Biochemist: The target is a SnoaL-like domain-containing protein from Mycobacteriales, with this sequence: MTANFHPEITLREADCLPYPGVFTGIKAFREDLLGKLLAGLDLEVEEREVLDAGNGIVVVRMCGQFTSKHTGRSVQMPMVEIYQVVDGKIVDVDIYYKDAAAISKLYWER

The starting minibinder is: QQLYNIKFKATFKDKNGKEIKKETEYKFKAGWGEVLDKVIEYPFLEAWAVASGRAGDLPELKEELEKEIEELKKELEAR

Modelled complex:
Amino acid sequence: MTANFHPEITLREADCLPYPGVFTGIKAFREDLLGKLLAGLDLEVEEREVLDAGNGIVVVRMCGQFTSKHTGRSVQMPMVEIYQVVDGKIVDVDIYYKDAAAISKLYWER
Amino acid sequence: QQLYNIKFKATFKDKNGKEIKKETEYKFKAGWGEVLDKVIEYPFLEAWAVASGRAGDLPELKEELEKEIEELKKELEAR
Repeated sequence: MTANFHPEITLREADCLPYPGVFTGIKAFREDLLGKLLAGLDLEVEEREVLDAGNGIVVVRMCGQFTSKHTGRSVQMPMVEIYQVVDGKIVDVDIYYKDAAAISKLYWER
Repeated sequence: QQLYNIKFKATFKDKNGKEIKKETEYKFKAGWGEVLDKVIEYPFLEAWAVASGRAGDLPELKEELEKEIEELKKELEAR
């Protein structure tokens, strides 16, 4: 399967998440954010709407459910991901959470 | 061994406009970074297909990615 993203893809995460920032490349995203989140949380993502905004921009509205592996507590919230596609490759993903602080609190609580 | 667990729920249409609902859950070892990289492509695929005018191919594209993930998991388990 040919990869659908640029090697220098940027992924922009909310400032209030446990590991905020902009990640360049899938390896950085995996190692510096997603793997750390998945070590503490189970994730469920339900897609609600996919909108073609034109000019290579796709907006995905979804619902995310995050469950703590430590406490068993869950939070659920609307999310939006905004994708930019250029020359047939995803070059940027900008990720929004309705209540990113709730996810961070869930992740760090013991 | 720490396990990662991600579940995706999506609704999309085939080439004939028929609605397809798909639910896929991935559970795999934390040390299997290659699997996580492929699982990350699952949500990317839908946005890419829409932007590229290939939304009608999503059933086949998702099936191909799912097979790749399962083949990779089997290869890693055999070690």

Structural biologist: Every structure and outcome here is a computed prediction, untested by experiment.

Biochemist: The first step changes the binder with F8->Y, E46->M and V50->R. What happens?

Structural biologist: F8 grazes target V45, E46 sits near the like-charged target E47, and binder V50 packs against target V50, D52 and V58. The step is predicted to be deleterious. R50 forms a salt bridge with target E47 but leaves D52 and V58, so lost packing may outweigh the charge pair. The starting design remains the parent, which only an improvement replaces.

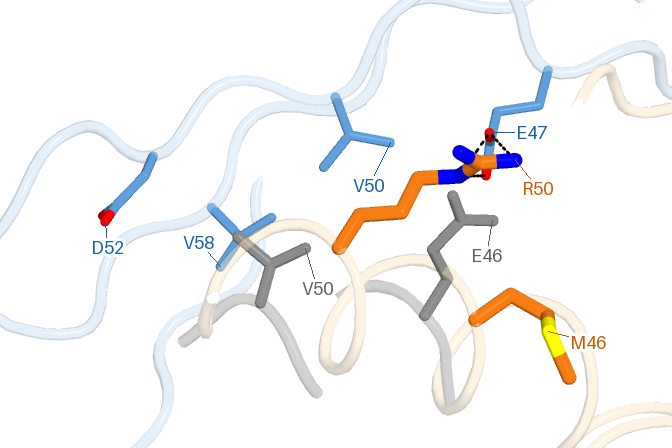
V50->R and E46->M near target E47, V50, D52 and V58, with old side chains gray, new ones orange and target residues blue. The close-ups each come from a single predicted structure, whose polar contacts are dashed; only those that persist from model to model count as bonds in the text.

Biochemist: What about E41->A and W48->N?

Structural biologist: E41 rests on target F5, while W48 packs on target N4 and I90 and hydrogen-bonds to the G88 backbone. This pair is predicted to be strongly deleterious. N48 hydrogen-bonds to target N4 and G88, but the I90 packing goes, and A41 has no stable partner. Both smaller side chains probably leave hydrophobic surface uncovered.

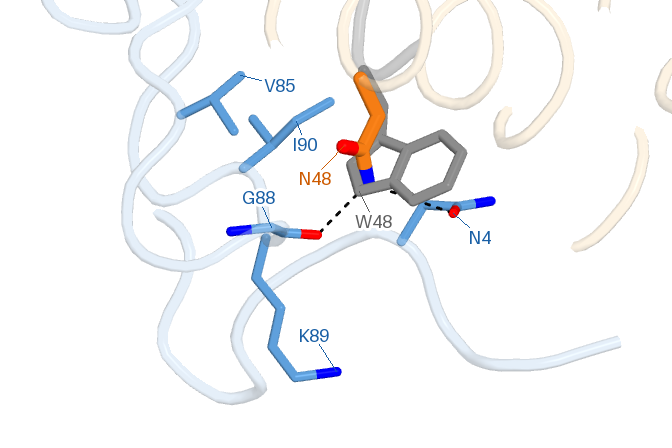
W48->N beside target N4, G88 and I90.

Biochemist: And Y4->L, D37->E and K38->L?

Structural biologist: Y4 lies on target G35 and L38, hydrogen-bonding to the G35 backbone. D37 packs on target I26 and R30, with a salt bridge to the latter, and K38 brushes target M1. The predicted effect is deleterious. E37 keeps the bridge, but L4 loses G35, and binder I6 and L36 slip off target L38. The missing tyrosine hydroxyl may contribute.

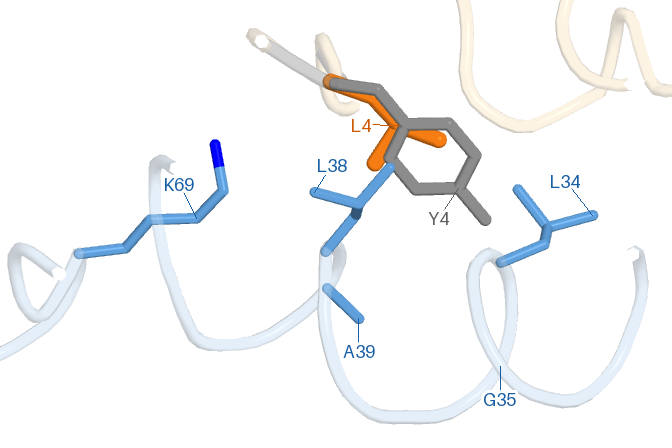
Y4->L near target G35, L38 and A39.

Biochemist: How do K9->D and A51->G fare?

Structural biologist: K9, on the binder strand that pairs with the target's, forms a salt bridge with target E44. A51, on the first helix, packs on target V85. A strongly deleterious result is predicted. D9 keeps the backbone pairing but loses the bridge and sits near target E46, where repulsion is likely. G51 hardly reaches V85 and may weaken the helix.

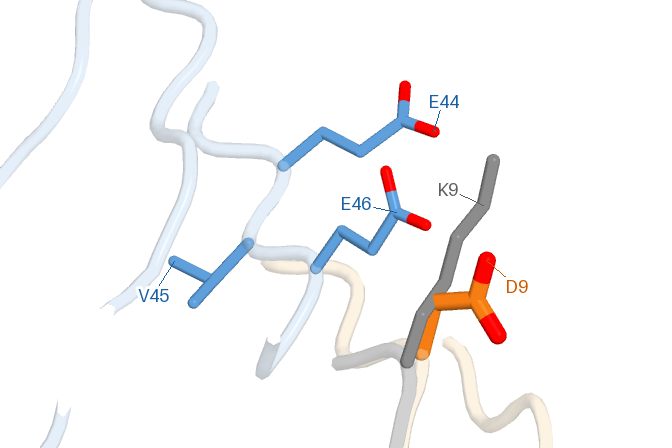
K9->D opposite target E44, V45 and E46.

Biochemist: Next come Y4->M, D37->E and F44->N.

Structural biologist: Y4 and D37 hold target G35 and R30, respectively. F44 nestles among target F5, I9, L11, I26, Y83 and I90. The combination is predicted to be highly deleterious, and the pose shifts. N44 hydrogen-bonds to Y83 but keeps only that residue and F5, while M4 lacks the bond to G35. A small amide seems a poor filling for this hydrophobic pocket.

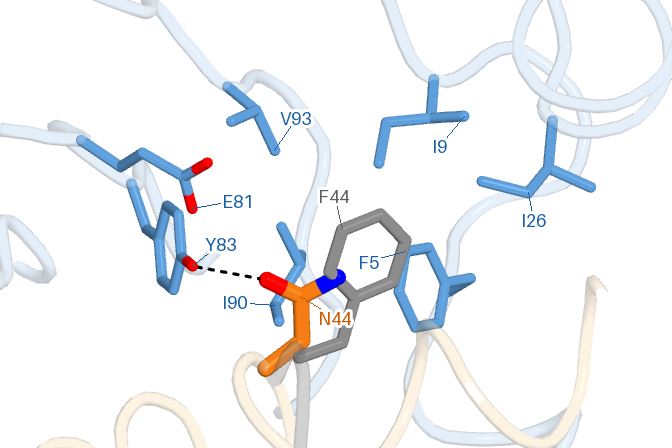
F44->N among target F5, I9, I26, Y83 and I90.

Biochemist: What do F8->I and I40->M do?

Structural biologist: F8 is just within reach of target V45, and I40 packs on target I26, F29 and L34. Together the changes are predicted to be very deleterious. M40 keeps those partners and I8 stays marginal, so the contacts offer little explanation.

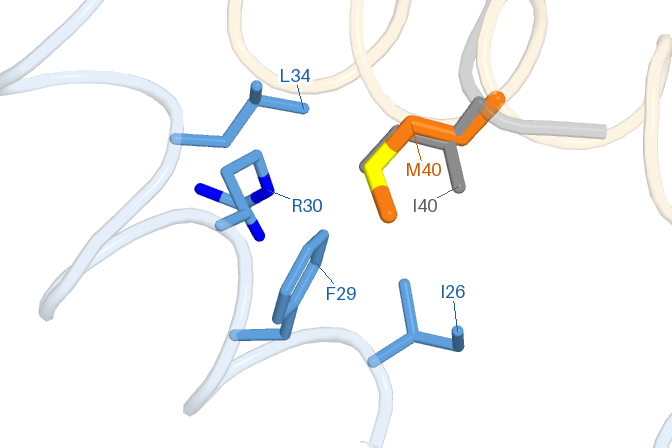
I40->M against target I26, F29 and L34.

Biochemist: Suppose we take K9->L, E46->G and E68->D.

Structural biologist: K9 pairs with target E44, E46 packs on target V50, and E68 lies on target M1 and hydrogen-bonds to its backbone. This is predicted to be deleterious. L9 packs on E44 without a salt bridge, G46 has no lasting contact, and D68 keeps only the hydrogen bond. Losing the charge pair and putting glycine in a helix are both plausible costs.

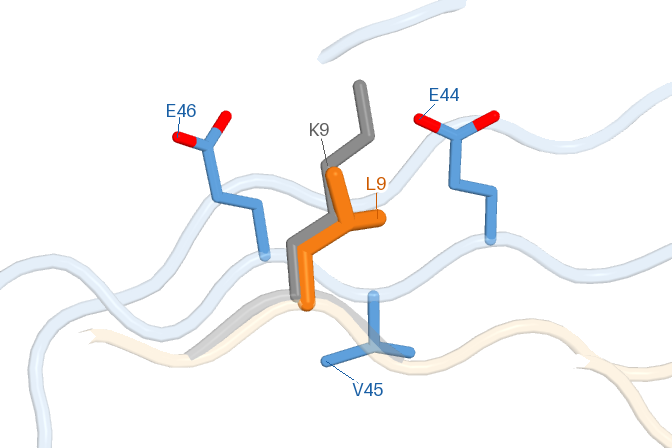
K9->L beside target E44, V45 and E46.

Biochemist: How about L3->F, A47->S and A51->T?

Structural biologist: L3 hydrogen-bonds through its backbone to target K69. A47 sits against target V58 and Y83, and A51 against V85. The prediction is strongly deleterious, with no reliable placement of the binder. Hydroxyl groups may suit these hydrophobic spots poorly, but there are no trustworthy contacts to confirm that.

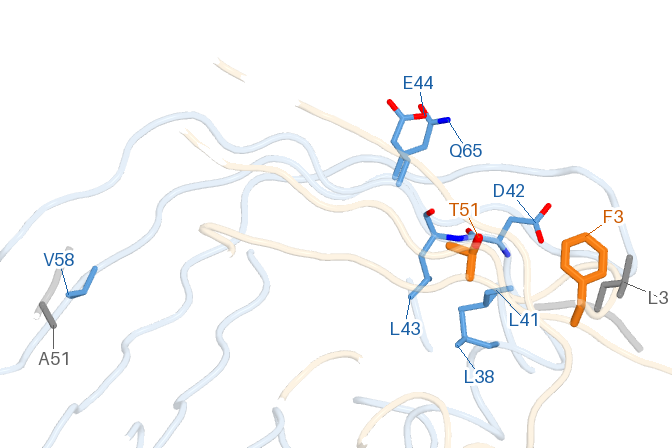
A51->T and L3->F overlaid on the parent's pose, near target L38, L41, D42, L43 and V58.

Biochemist: And K9->F, A10->I and D37->N?

Structural biologist: K9 and D37 form salt bridges with target E44 and R30, and A10 packs on target E47. These changes are predicted to be severely deleterious. I10 still meets E47 and N37 hydrogen-bonds to R30, but both bridges vanish, which is the likeliest cost.

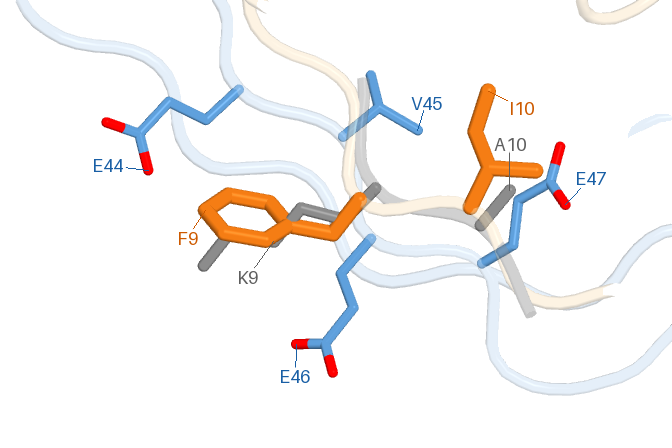
K9->F and A10->I along target E44, V45, E46 and E47.

Biochemist: What follows from A10->F, A47->R and L61->E?

Structural biologist: A10 touches target E47, A47 touches target V58 and Y83, and L61 touches target M1. The step is predicted to be strongly deleterious. R47 gains salt bridges with target E47 and E81, yet binder E41 loses target F5 and E61 scarcely reaches M1. A long arginine in an alanine's space may disturb the surrounding fit.

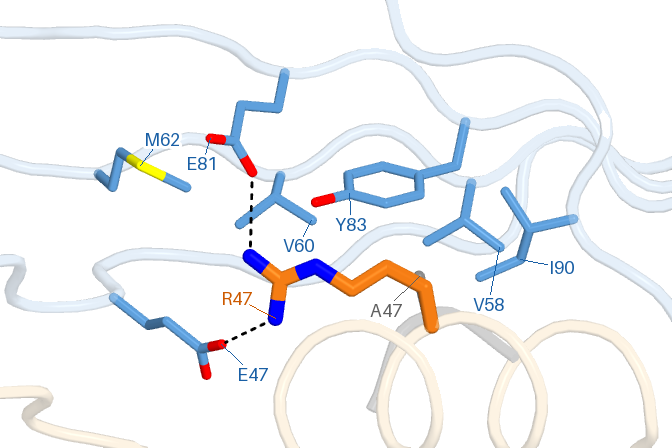
A47->R among target E47, V58, V60, E81 and Y83.

Biochemist: Now K7->E and E68->Y?

Structural biologist: K7 pairs through its backbone with target L43 and V45 and packs on E44, while E68 holds target M1. The pair is predicted to be highly deleterious, and the pose becomes uncertain. Repulsion between E7 and target E44 is conceivable, though the tyrosine could also be responsible.

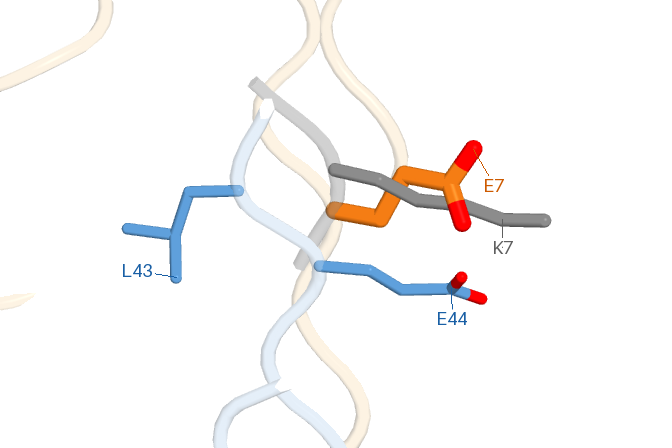
K7->E near target L43 and E44.

Biochemist: What of K38->F with E41->T?

Structural biologist: K38 skims target M1, and E41 packs on target F5. A large deleterious effect is predicted. F38 stays peripheral, and T41 keeps F5 while adding target M1 and T2. The contacts don't account for this, although threonine is generally less comfortable in a helix.

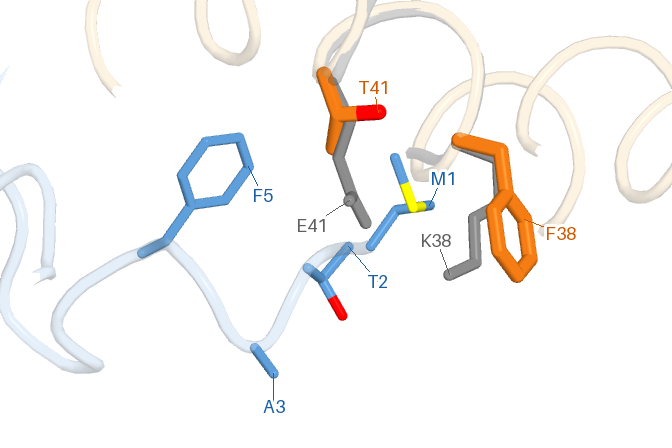
E41->T and K38->F near target M1, T2, A3 and F5.

Biochemist: And K7->Q with A47->L?

Structural biologist: K7 lies against target E44, and A47 against target V58 and Y83. This is predicted to be very deleterious, leaving no dependable pose. Serine, arginine and leucine at binder position 47 all appear in poor variants, hinting at a tight nonpolar site. However, losing lysine's charge beside E44 could matter too.

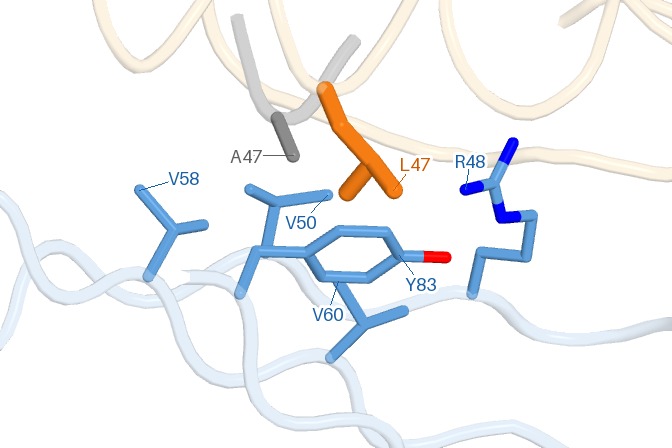
A47->L near target V50, V58, V60 and Y83.

Biochemist: How do A10->S and E46->H turn out?

Structural biologist: A10 packs on target E47, and binder E46 sits near that same acid while touching target V50. The step is predicted to be beneficial and becomes the parent. S10 and H46 both hydrogen-bond to E47, and H46 retains V50. Methionine and glycine also remove the like charge, in deleterious steps, so the hydrogen bonds and retained packing may be what counts.

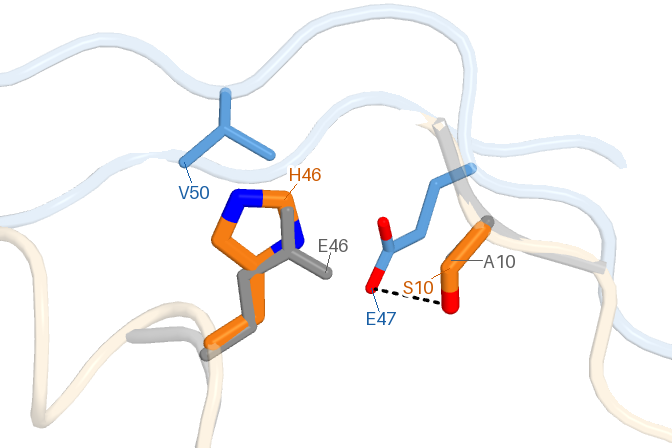
E46->H and A10->S beside target E47 and V50.

Biochemist: On that parent, what about L3->T, K9->F and I40->V?

Structural biologist: L3's backbone binds target K69, K9 pairs with target E44, and I40 covers target I26, F29 and L34. The outcome is predicted to be deleterious. T3 keeps its bond, but the shorter V40 loses I26. F9 gives up the salt bridge, a probable cost shared by every replacement of K9.

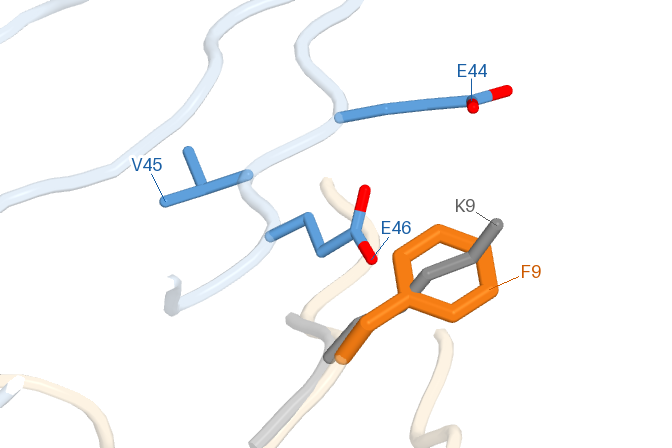
K9->F opposite target E44, V45 and E46.

Biochemist: Next are G31->D, P43->R and S52->N.

Structural biologist: G31, in a loop, and S52 have no stable target partners, and P43 only grazes target Y83. These changes are predicted to be beneficial, and all pass into the new parent. R43 forms a salt bridge with target E81, N52 brushes target V85 and G88, and D31 stays clear. The bridge is the likeliest contributor, perhaps helped by removing a helical proline, though neither effect is isolated.

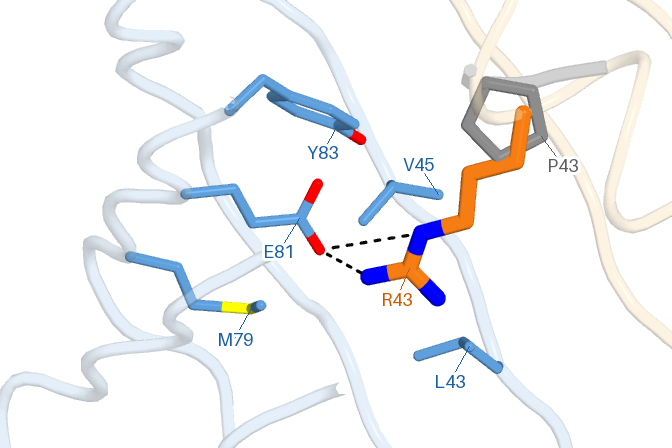
P43->R near target M79, E81 and Y83.

Biochemist: What happens with S10->V and L36->F?

Structural biologist: S10 hydrogen-bonds to target E47, and L36 packs on target R30 and L34. The pair is predicted to be neutral, so the parent stays. V10 trades the hydrogen bond for packing, while F36 extends to target G35 and L38. A loss and a gain may cancel, or neither may matter much.

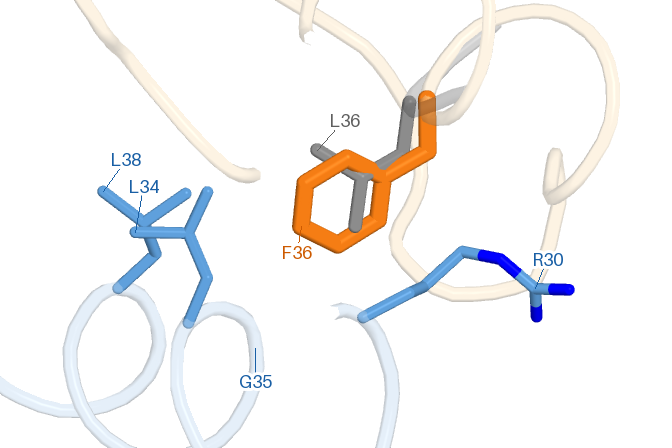
L36->F against target R30, L34, G35 and L38.

Biochemist: And L3->M, I40->F and A51->S?

Structural biologist: L3 makes its backbone bond to target K69, I40 meets target I26, F29 and L34, and A51 meets target V85. This step is predicted to be deleterious. M3 and S51 keep their partners, but F40 loses I26. With the methionine and valine variants also faring poorly, isoleucine's shape may fit best.

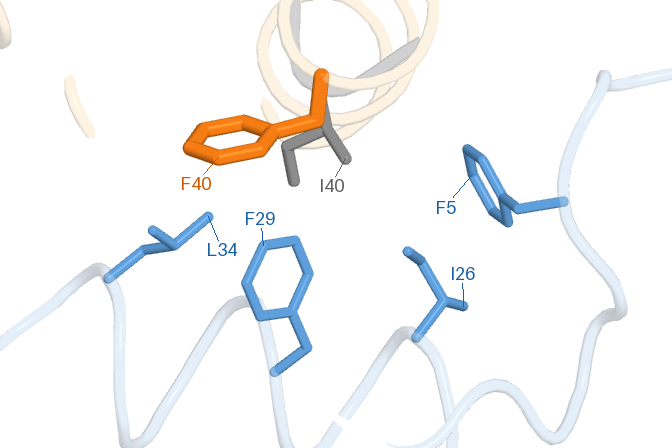
I40->F among target F5, I26, F29 and L34.

Biochemist: Which design comes out best overall?

Structural biologist: The one carrying A10->S, G31->D, P43->R, E46->H and S52->N. It is predicted to be far better than the start, with a confidently modelled interface: QQLYNIKFKSTFKDKNGKEIKKETEYKFKADWGEVLDKVIEYRFLHAWAVANGRAGDLPELKEELEKEIEELKKELEAR

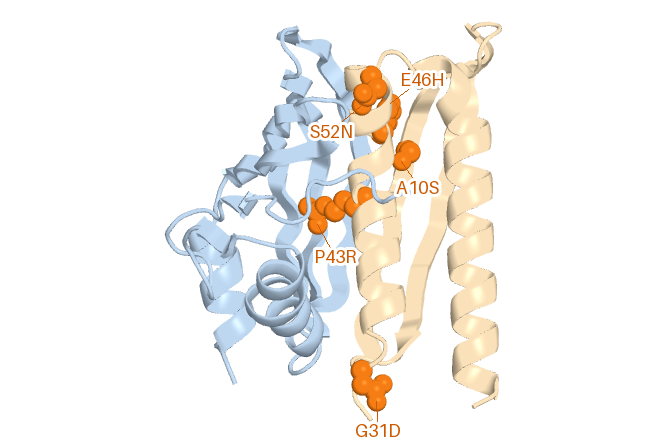
The whole final complex, with the target pale blue, the binder pale orange and side chains that differ from the start as orange spheres.

Biochemist: So what does this target want from a binder?

Structural biologist: The predictions favor a strand paired with target L43, V45 and E47, alongside a helix covering the hydrophobic surface. On the strand, they favor Y4 against target G35 and lysines at 7 and 9 beside target E44. On the helix, they favor I40 against target I26, F29 and L34, aromatic F44 and W48 around target I90, and compact nonpolar A47, V50 and A51 against target V58 and V85.

Around that core, they favor D37 facing target R30, E41 on target F5, R43 facing target E81, and hydrogen-bonding partners such as H46 and S10 for target E47, although position 10 may tolerate valine. Since changes always come in groups, each preference is an inference. The predictions weigh against acids facing the target's acidic strand, small polar replacements for the aromatic anchors, glycine in the contact helix, and bulky or polar side chains at binder positions 47 and 51.